Tuning a minibinder against dihydrofolate reductase

The target was dihydrofolate reductase from Cetobacterium, possibly a single domain of it: MLSLIVAMDENNLIGNNNCMPWDIPEDLNLFKEITSNSIVIMGRKTFQSIGRPLPNRINFVLTKDKNFFHKDIQIFNCPDNALKKALSLQKITNKKIFIIGGKTIYEYFLPLINEFHFSYIKGKFFGDTFFPEINTSNFYIANTREFKDFIYIHYIKNTCNF

The starting binder had 94 residues: MILVQPSAPRPVAEDHEVFYLVVQVDFLARDPDGTRRRPVPRHLVFRVDVRDGGGRIRITVPAGLDDWAEIQRDPRFARRIERAMARTVARVLR

Predicted complex (target, then binder):
Amino acid sequence: MLSLIVAMDENNLIGNNNCMPWDIPEDLNLFKEITSNSIVIMGRKTFQSIGRPLPNRINFVLTKDKNFFHKDIQIFNCPDNALKKALSLQKITNKKIFIIGGKTIYEYFLPLINEFHFSYIKGKFFGDTFFPEINTSNFYIANTREFKDFIYIHYIKNTCNF
Amino acid sequence: MILVQPSAPRPVAEDHEVFYLVVQVDFLARDPDGTRRRPVPRHLVFRVDVRDGGGRIRITVPAGLDDWAEIQRDPRFARRIERAMARTVARVLR
């Protein structure tokens, strides 16, 4: 079971020059709360933007750079191998698996996502990176929370067809 | 395309429930010079306040969200969205 977590503005903006365009501490705290004690899968640019491994989480980083190394993460050059390892760990540990970005990583895993954690950031920002168009018709909204600077929406995929 | 999805109603006070509508639309924006653009996907969020067991229903845009005002400049498109929302609210409150 794969989950995706993302924050985007009204124009689906998710980044500017490999950085988050906004600074919203409550959204960062919610991200930490949701992803704690989980497996997180991210691209190298997202890892470098965060600057360090996320604590209390198993960090998987996708890159084709053979020279990229960090002691406290697991590096993969193939998304399918990262997913296979994450699913194996999930069976043993019962941990959730979160796709945490960036755009290329979101695009690759989108067809496999069972659960969205969506932060809809209030306002419009300037940037160069946008979340791809999604169709949530096969999902239902399990939870919402309104904050000062964003609205949190939790989507879960429909599994009952009778 | 207009897709409307409701959240589950939740009590916030006696005889007062709230839920949200998330509306996905493709909206054609124009450049300042009037040239056409391809559709740009938008997520609209509306708050629905339900009082008196459904006797009073109010749909509002949460503060800080601006896209609805721009869409309302096309009143025919806005009415289509409003009708879709009304159908969804009716379904939720049955």

The site ran across several target strands and their neighbouring loops. The target offered a largely hydrophobic surface at Tyr120, Ile141, Ile151 and Ile153, along with polar and charged partners such as Glu10, Lys124, Thr136 and Glu146. The binder met it with its own strands and the beginning of a helix.

Every structure and binding outcome here came from computation, with nothing measured by experiment. Each set of changes was made to the best binder so far, called the working design.

Val22→Leu made the modelled interaction much weaker. The valine had rested against target Ile141 and Ile153, and with leucine the binder could not be placed reliably. A more compact side chain probably suited that surface better.

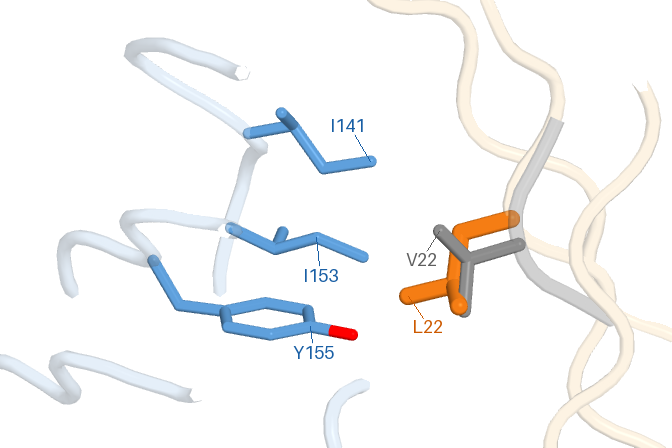
Val22→Leu, with the old side chain in gray, the new one in orange, and target Ile141, Ile153 and Tyr155 in blue. Dashes in these pictures mark polar contacts in a single prediction; the text follows the consensus of the predictions, so the two can differ.

Leu3→Met + Val22→Phe + Arg47→Ile ranked far worse and left the binding geometry uncertain. These strand changes altered the residues lying against target Ser137, Ile141 and Ile153 and removed a salt bridge to target Glu146, so the blame could not be divided.

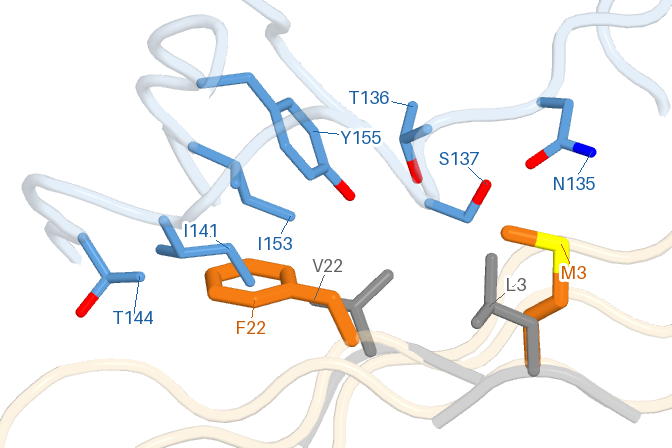
Val22→Phe and Leu3→Met overlaid on the earlier pose, near target Ser137, Ile141 and Ile153.

With Arg10→Tyr + Leu65→Thr, predicted affinity decreased and no dependable complex emerged. Binder Arg10 had hydrogen-bonded to target Asn143, while Leu65, in the binder's helix, had leaned on target Glu10, Tyr120 and Lys122. Either change could have mattered.

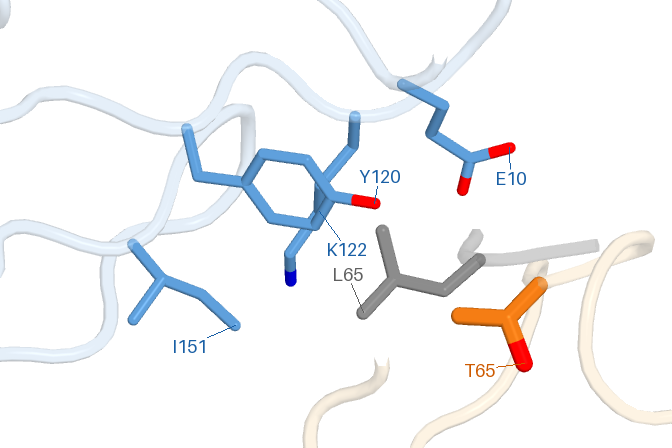
Leu65→Thr overlaid on the earlier pose, near target Glu10, Tyr120 and Lys122.

Leu65→Arg was predicted to improve binding and became the working design. Of leucine's partners, arginine kept only target Glu10, whose negative charge may have favored it, although no salt bridge appeared. Binder His43 also moved its hydrogen bond from target Asn12 to Tyr120 and gained contact with target Ile134.

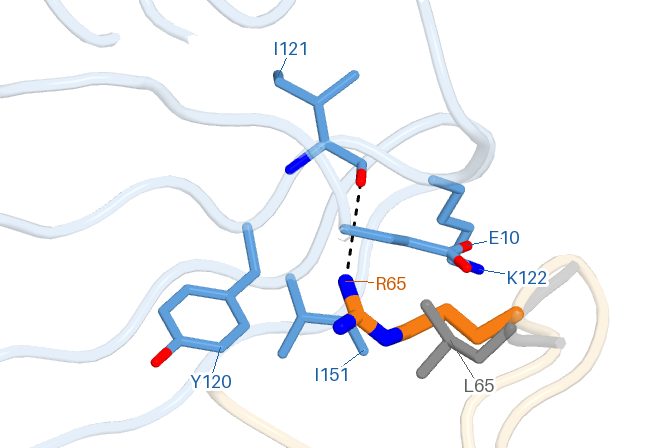
Leu65→Arg beside target Glu10, Tyr120 and Lys122.

Ser7→Thr ranked far worse, with no trustworthy placement. This loop serine had sat against target Ile141, perhaps with too little room for another methyl group.

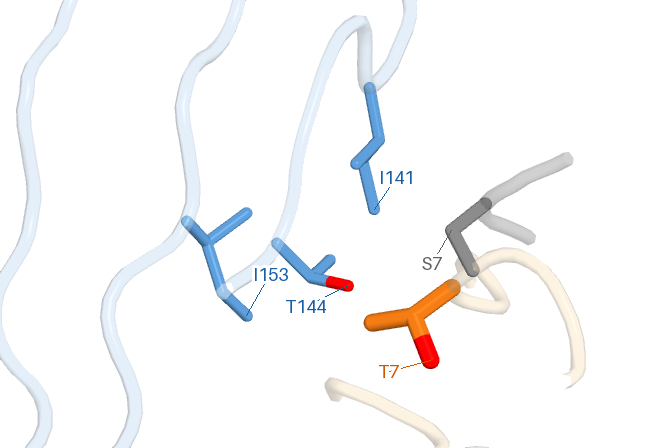
Ser7→Thr near target Ile141, Thr144 and Ile153.

Leu3→Ala + Ala8→Lys + Arg42→Leu sharply decreased predicted affinity. The changes shortened the side chain on target Ser137, put a charge near target Ile141 and removed a hydrogen-bond donor for target Asn11. The model was too uncertain to separate their effects.

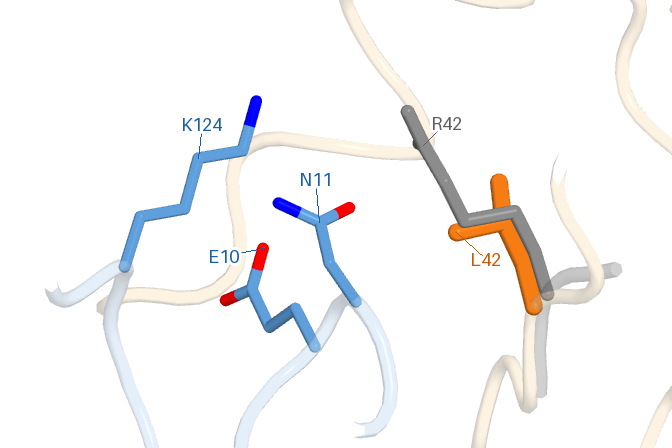
Arg42→Leu near target Glu10, Asn11 and Lys124.

Arg42→Tyr weakened the modelled interaction. This strand arginine had hydrogen-bonded to target Asn11, whereas tyrosine found no lasting partner. The bond apparently outweighed any repulsion from nearby target Lys124.

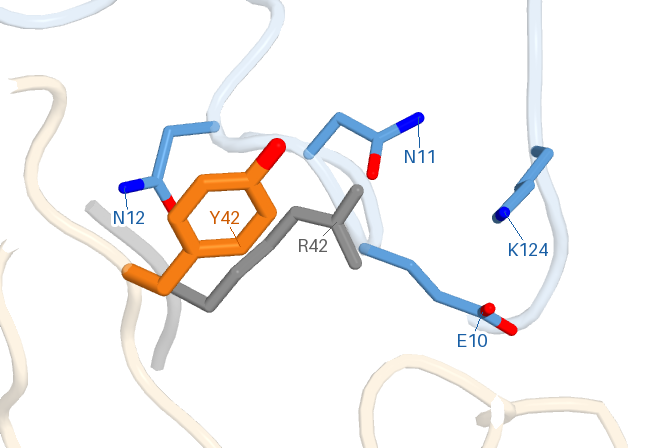
Arg42→Tyr with target Asn11, Asn12 and Lys124.

Ser7→Tyr + Gln24→Asn + Arg65→Val was predicted to impair binding severely, and gave no reliable pose. It simultaneously added bulk by target Ile141, shortened the amide reaching target Thr136 and removed the positive charge beside target Glu10.

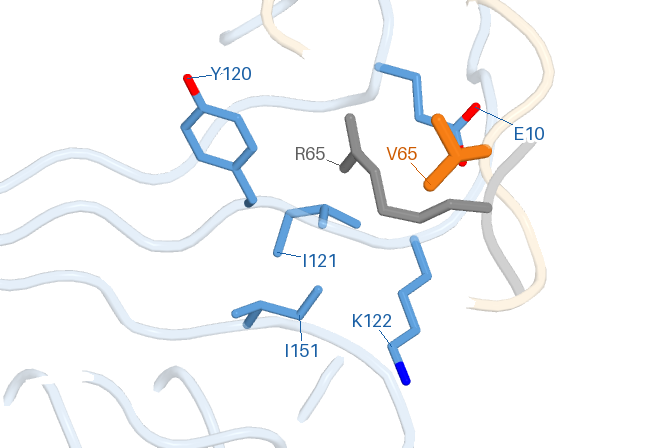
Arg65→Val overlaid on the earlier pose, near target Glu10, Tyr120 and Lys122.

Leu3→Lys + Gln24→Ser ranked far worse, leaving the binder's position unresolved. Serine may have been too short to keep glutamine's hydrogen bond to target Thr136, and lysine may have been a poor substitute for leucine on target Ser137.

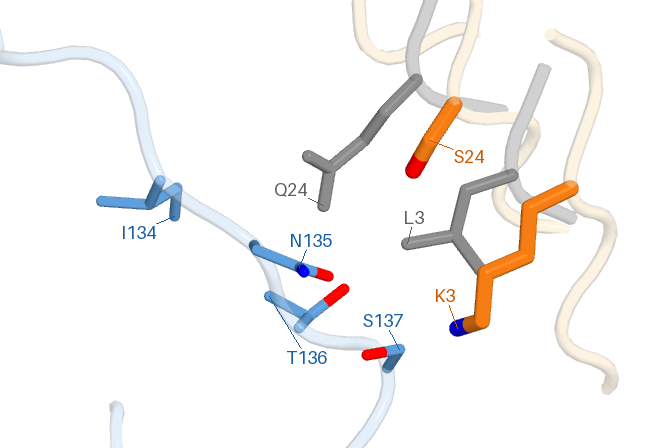
Leu3→Lys and Gln24→Ser near target Asn135, Thr136 and Ser137.

After Arg65→Glu + Asp66→Asn, predicted affinity decreased. The new glutamate lay against target Glu10, suggesting repulsion, and binder position 66 lost its backbone hydrogen bond to that residue. Binder His43 also switched its hydrogen bond from target Tyr120 back to Asn12.

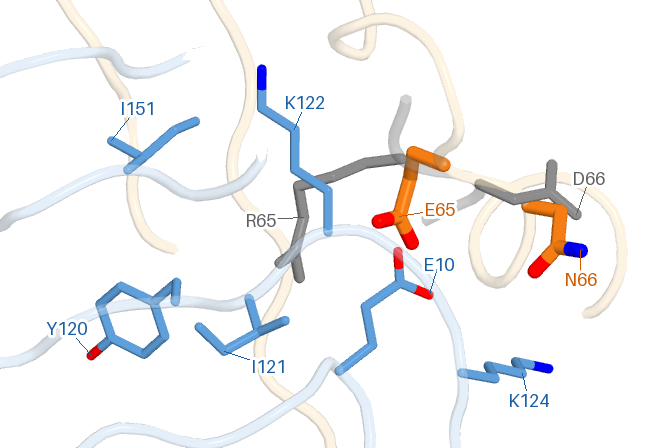
Arg65→Glu and Asp66→Asn near target Glu10, Lys122 and Lys124.

Ser7→His + His43→Tyr + Val45→Ile made the modelled interaction far weaker. All three enlarged side chains that already touched the target, at Ile141, Tyr120, Ile134 or Ile151. Crowding was plausible, but there was no credible structure to confirm it.

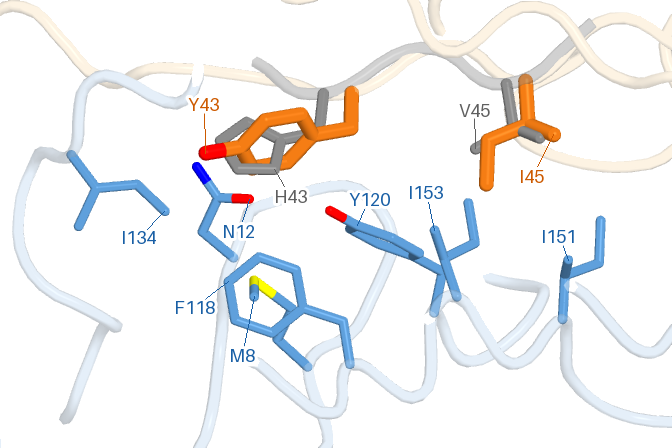
His43→Tyr and Val45→Ile near target Tyr120, Ile134 and Ile151.

Gln5→Lys + Val22→Ile + Arg65→Ile ranked much worse and could not be positioned with confidence. The strand glutamine had hydrogen-bonded to target Thr136 and Phe139, but its loss could not be separated from the added bulk by target Ile153 or the missing charge by target Glu10.

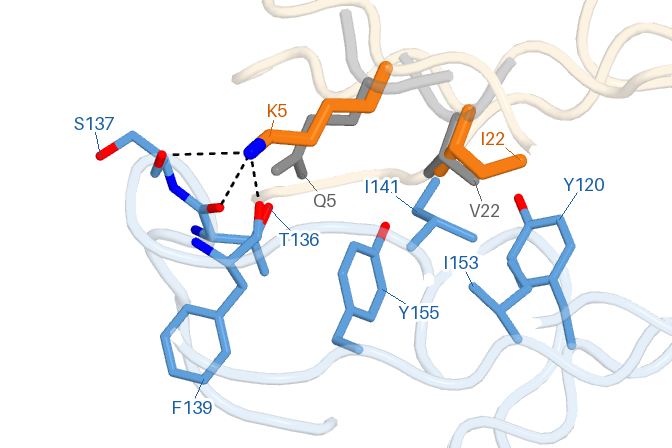
Gln5→Lys and Val22→Ile near target Thr136, Phe139, Ile141 and Ile153.

Leu3→Lys + Gly64→Leu was predicted to impair binding. Lysine only grazed target Ser137, and the new loop leucine hardly reached target Glu10. Binder Gln5 also lost its packing against target Thr136, and binder Asp66 its backbone bond to target Glu10, suggesting a looser fit.

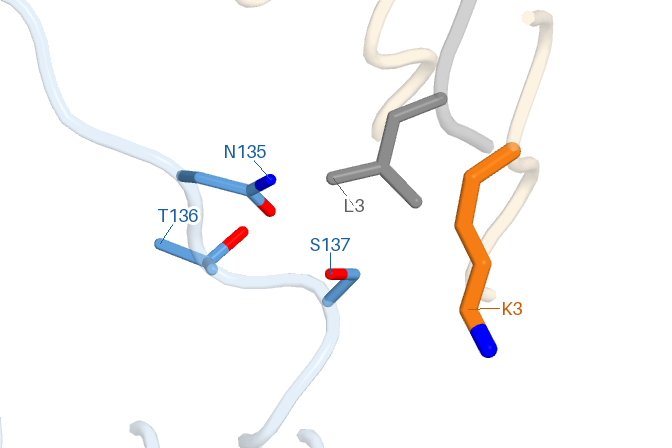
Leu3→Lys beside target Asn135, Thr136 and Ser137.

With Pro41→Arg + Pro62→Ile, predicted affinity increased greatly, and both changes joined Arg65 in the working design. Binder Pro41 had only brushed target Asn12. Arginine made a backbone hydrogen bond there, lay against target Glu133 and bonded to the backbone of target Ile134. Binder position 62 shifted its contact from target Ile151 to Glu146. Proline lacks a backbone NH and often fits strands poorly, so either strand may have benefited, but neither change was tested alone.

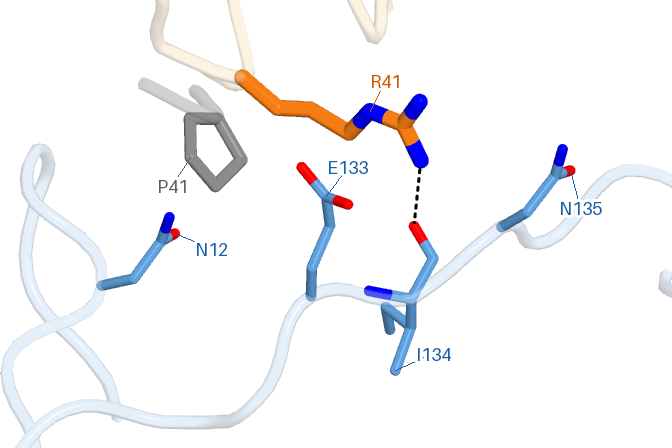
Pro41→Arg with target Asn12, Glu133 and Ile134.

Asp67→Val ranked far worse. The binder's helix gave up a salt bridge to target Lys124 for only glancing contacts. Binder Gly64 also lost its backbone bond to target Glu10, and binder Asp66 now sat near that glutamate, probably repelling it.

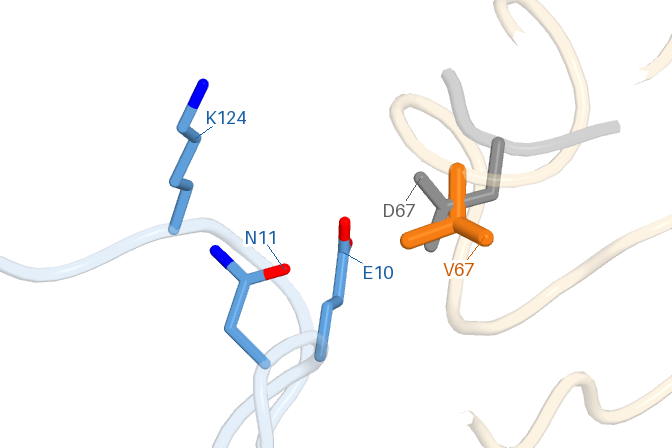
Asp67→Val near target Glu10, Asn11 and Lys124.

Gln5→Leu left predicted affinity about the same, so the working design stood. Leucine gave up the hydrogen bonds to target Thr136 and Phe139 but packed against target Thr136, Ile141 and Tyr155, while binder Gln24 gained bonds to the target backbone. The gains and losses seemed to cancel.

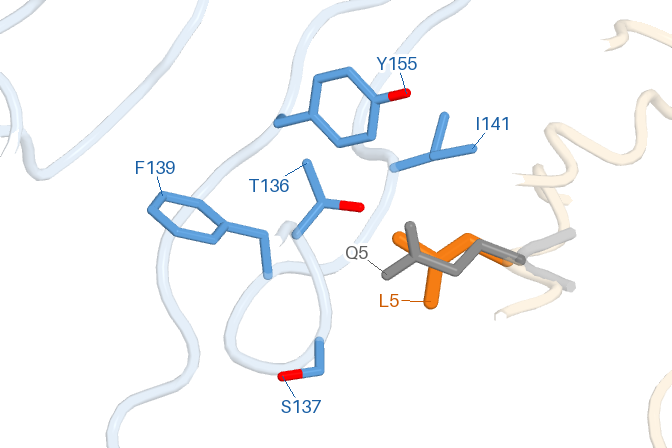
Gln5→Leu near target Thr136, Phe139, Ile141 and Tyr155.

Arg10→Gln + Val22→Phe weakened the modelled interaction. Binder Arg10 had by now only skimmed target Asn143, and glutamine found no consistent partner. Phenylalanine kept valine's contacts with target Ile141 and Ile153 and added Thr144 and Ile151, so the contacts alone did not explain the decline. The ring may have been too bulky, or the lost positive charge may have mattered.

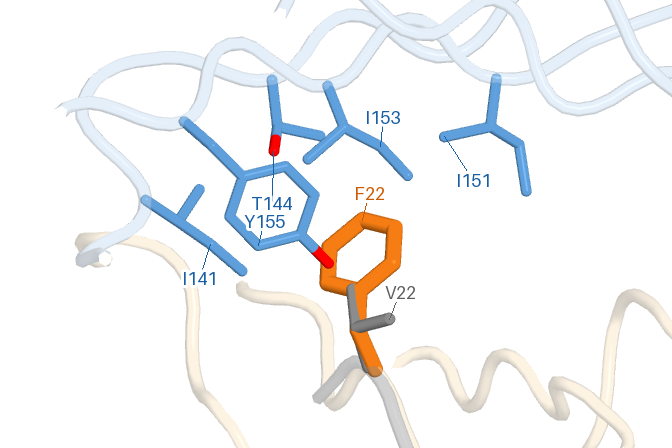
Val22→Phe near target Ile141, Thr144, Ile151 and Ile153.

Gln5→Leu + Asp66→Asn + Asp67→Val strengthened the modelled interaction, and all three were kept. Leucine again reached target Tyr155, while asparagine hydrogen-bonded to target Glu10 and valine settled against it. Since the leucine alone had been neutral and the valine alone very costly, asparagine probably made the combination work by replacing a repelling charge with a hydrogen-bond donor. It had earlier ranked worse alongside binder Glu65, however, so any benefit may have depended on its neighbours.

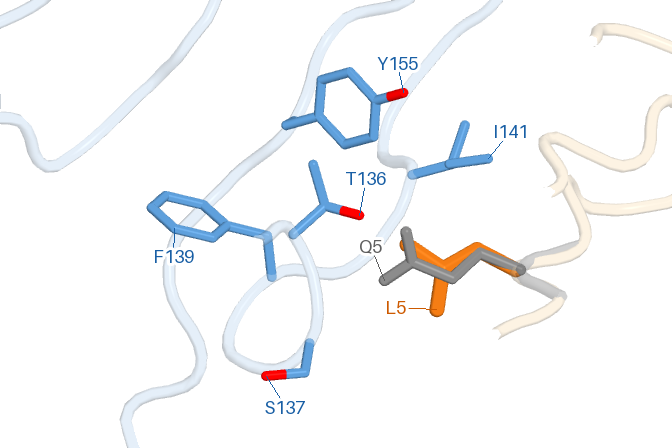
Gln5→Leu with target Thr136, Ser137, Phe139, Ile141 and Tyr155.

That design was the best overall and ranked far better than the start. It carried Gln5→Leu + Pro41→Arg + Pro62→Ile + Leu65→Arg + Asp66→Asn + Asp67→Val, and its interface was predicted with confidence.

Its sequence was: MILVLPSAPRPVAEDHEVFYLVVQVDFLARDPDGTRRRPVRRHLVFRVDVRDGGGRIRITVIAGRNVWAEIQRDPRFARRIERAMARTVARVLR

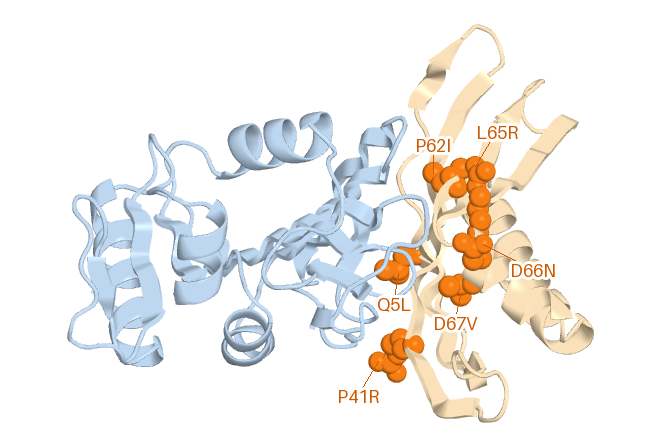
The whole final complex, with the target in pale blue, the binder in pale orange and the side chains that differ from the start as orange spheres.

Against this target, the predictions favored compact side chains over the hydrophobic surface: binder Val22 on target Ile141 and Ile153, binder Val45 on target Tyr120 and Ile151, and a small serine at binder position 7. Binder His43 also covered target Tyr120, and binder Leu3 lay on target Ser137. Binder position 5 accepted either glutamine or leucine.

Around that core, they favored polar side chains with reach. Binder Gln24 bonded to target Asn135 and Thr136, binder Arg41 and Arg42 engaged target Glu133, Ile134 and Asn11, and binder Tyr20 and Arg47 met target Glu146, with binder Ile62 packed alongside. Near target Glu10, the preferred helix offered arginine at 65 and a neutral hydrogen-bond donor at 66, paired with valine at 67.

The predictions argued against extra bulk at binder positions 7 and 22, tyrosine at 42, and giving up the salt bridge at 67 while position 66 remained acidic. Less certainly, because these were tested only in combination, they also disfavored lysine at 3, a shorter side chain at 24, a negative charge at 65 and the pair of prolines at 41 and 62.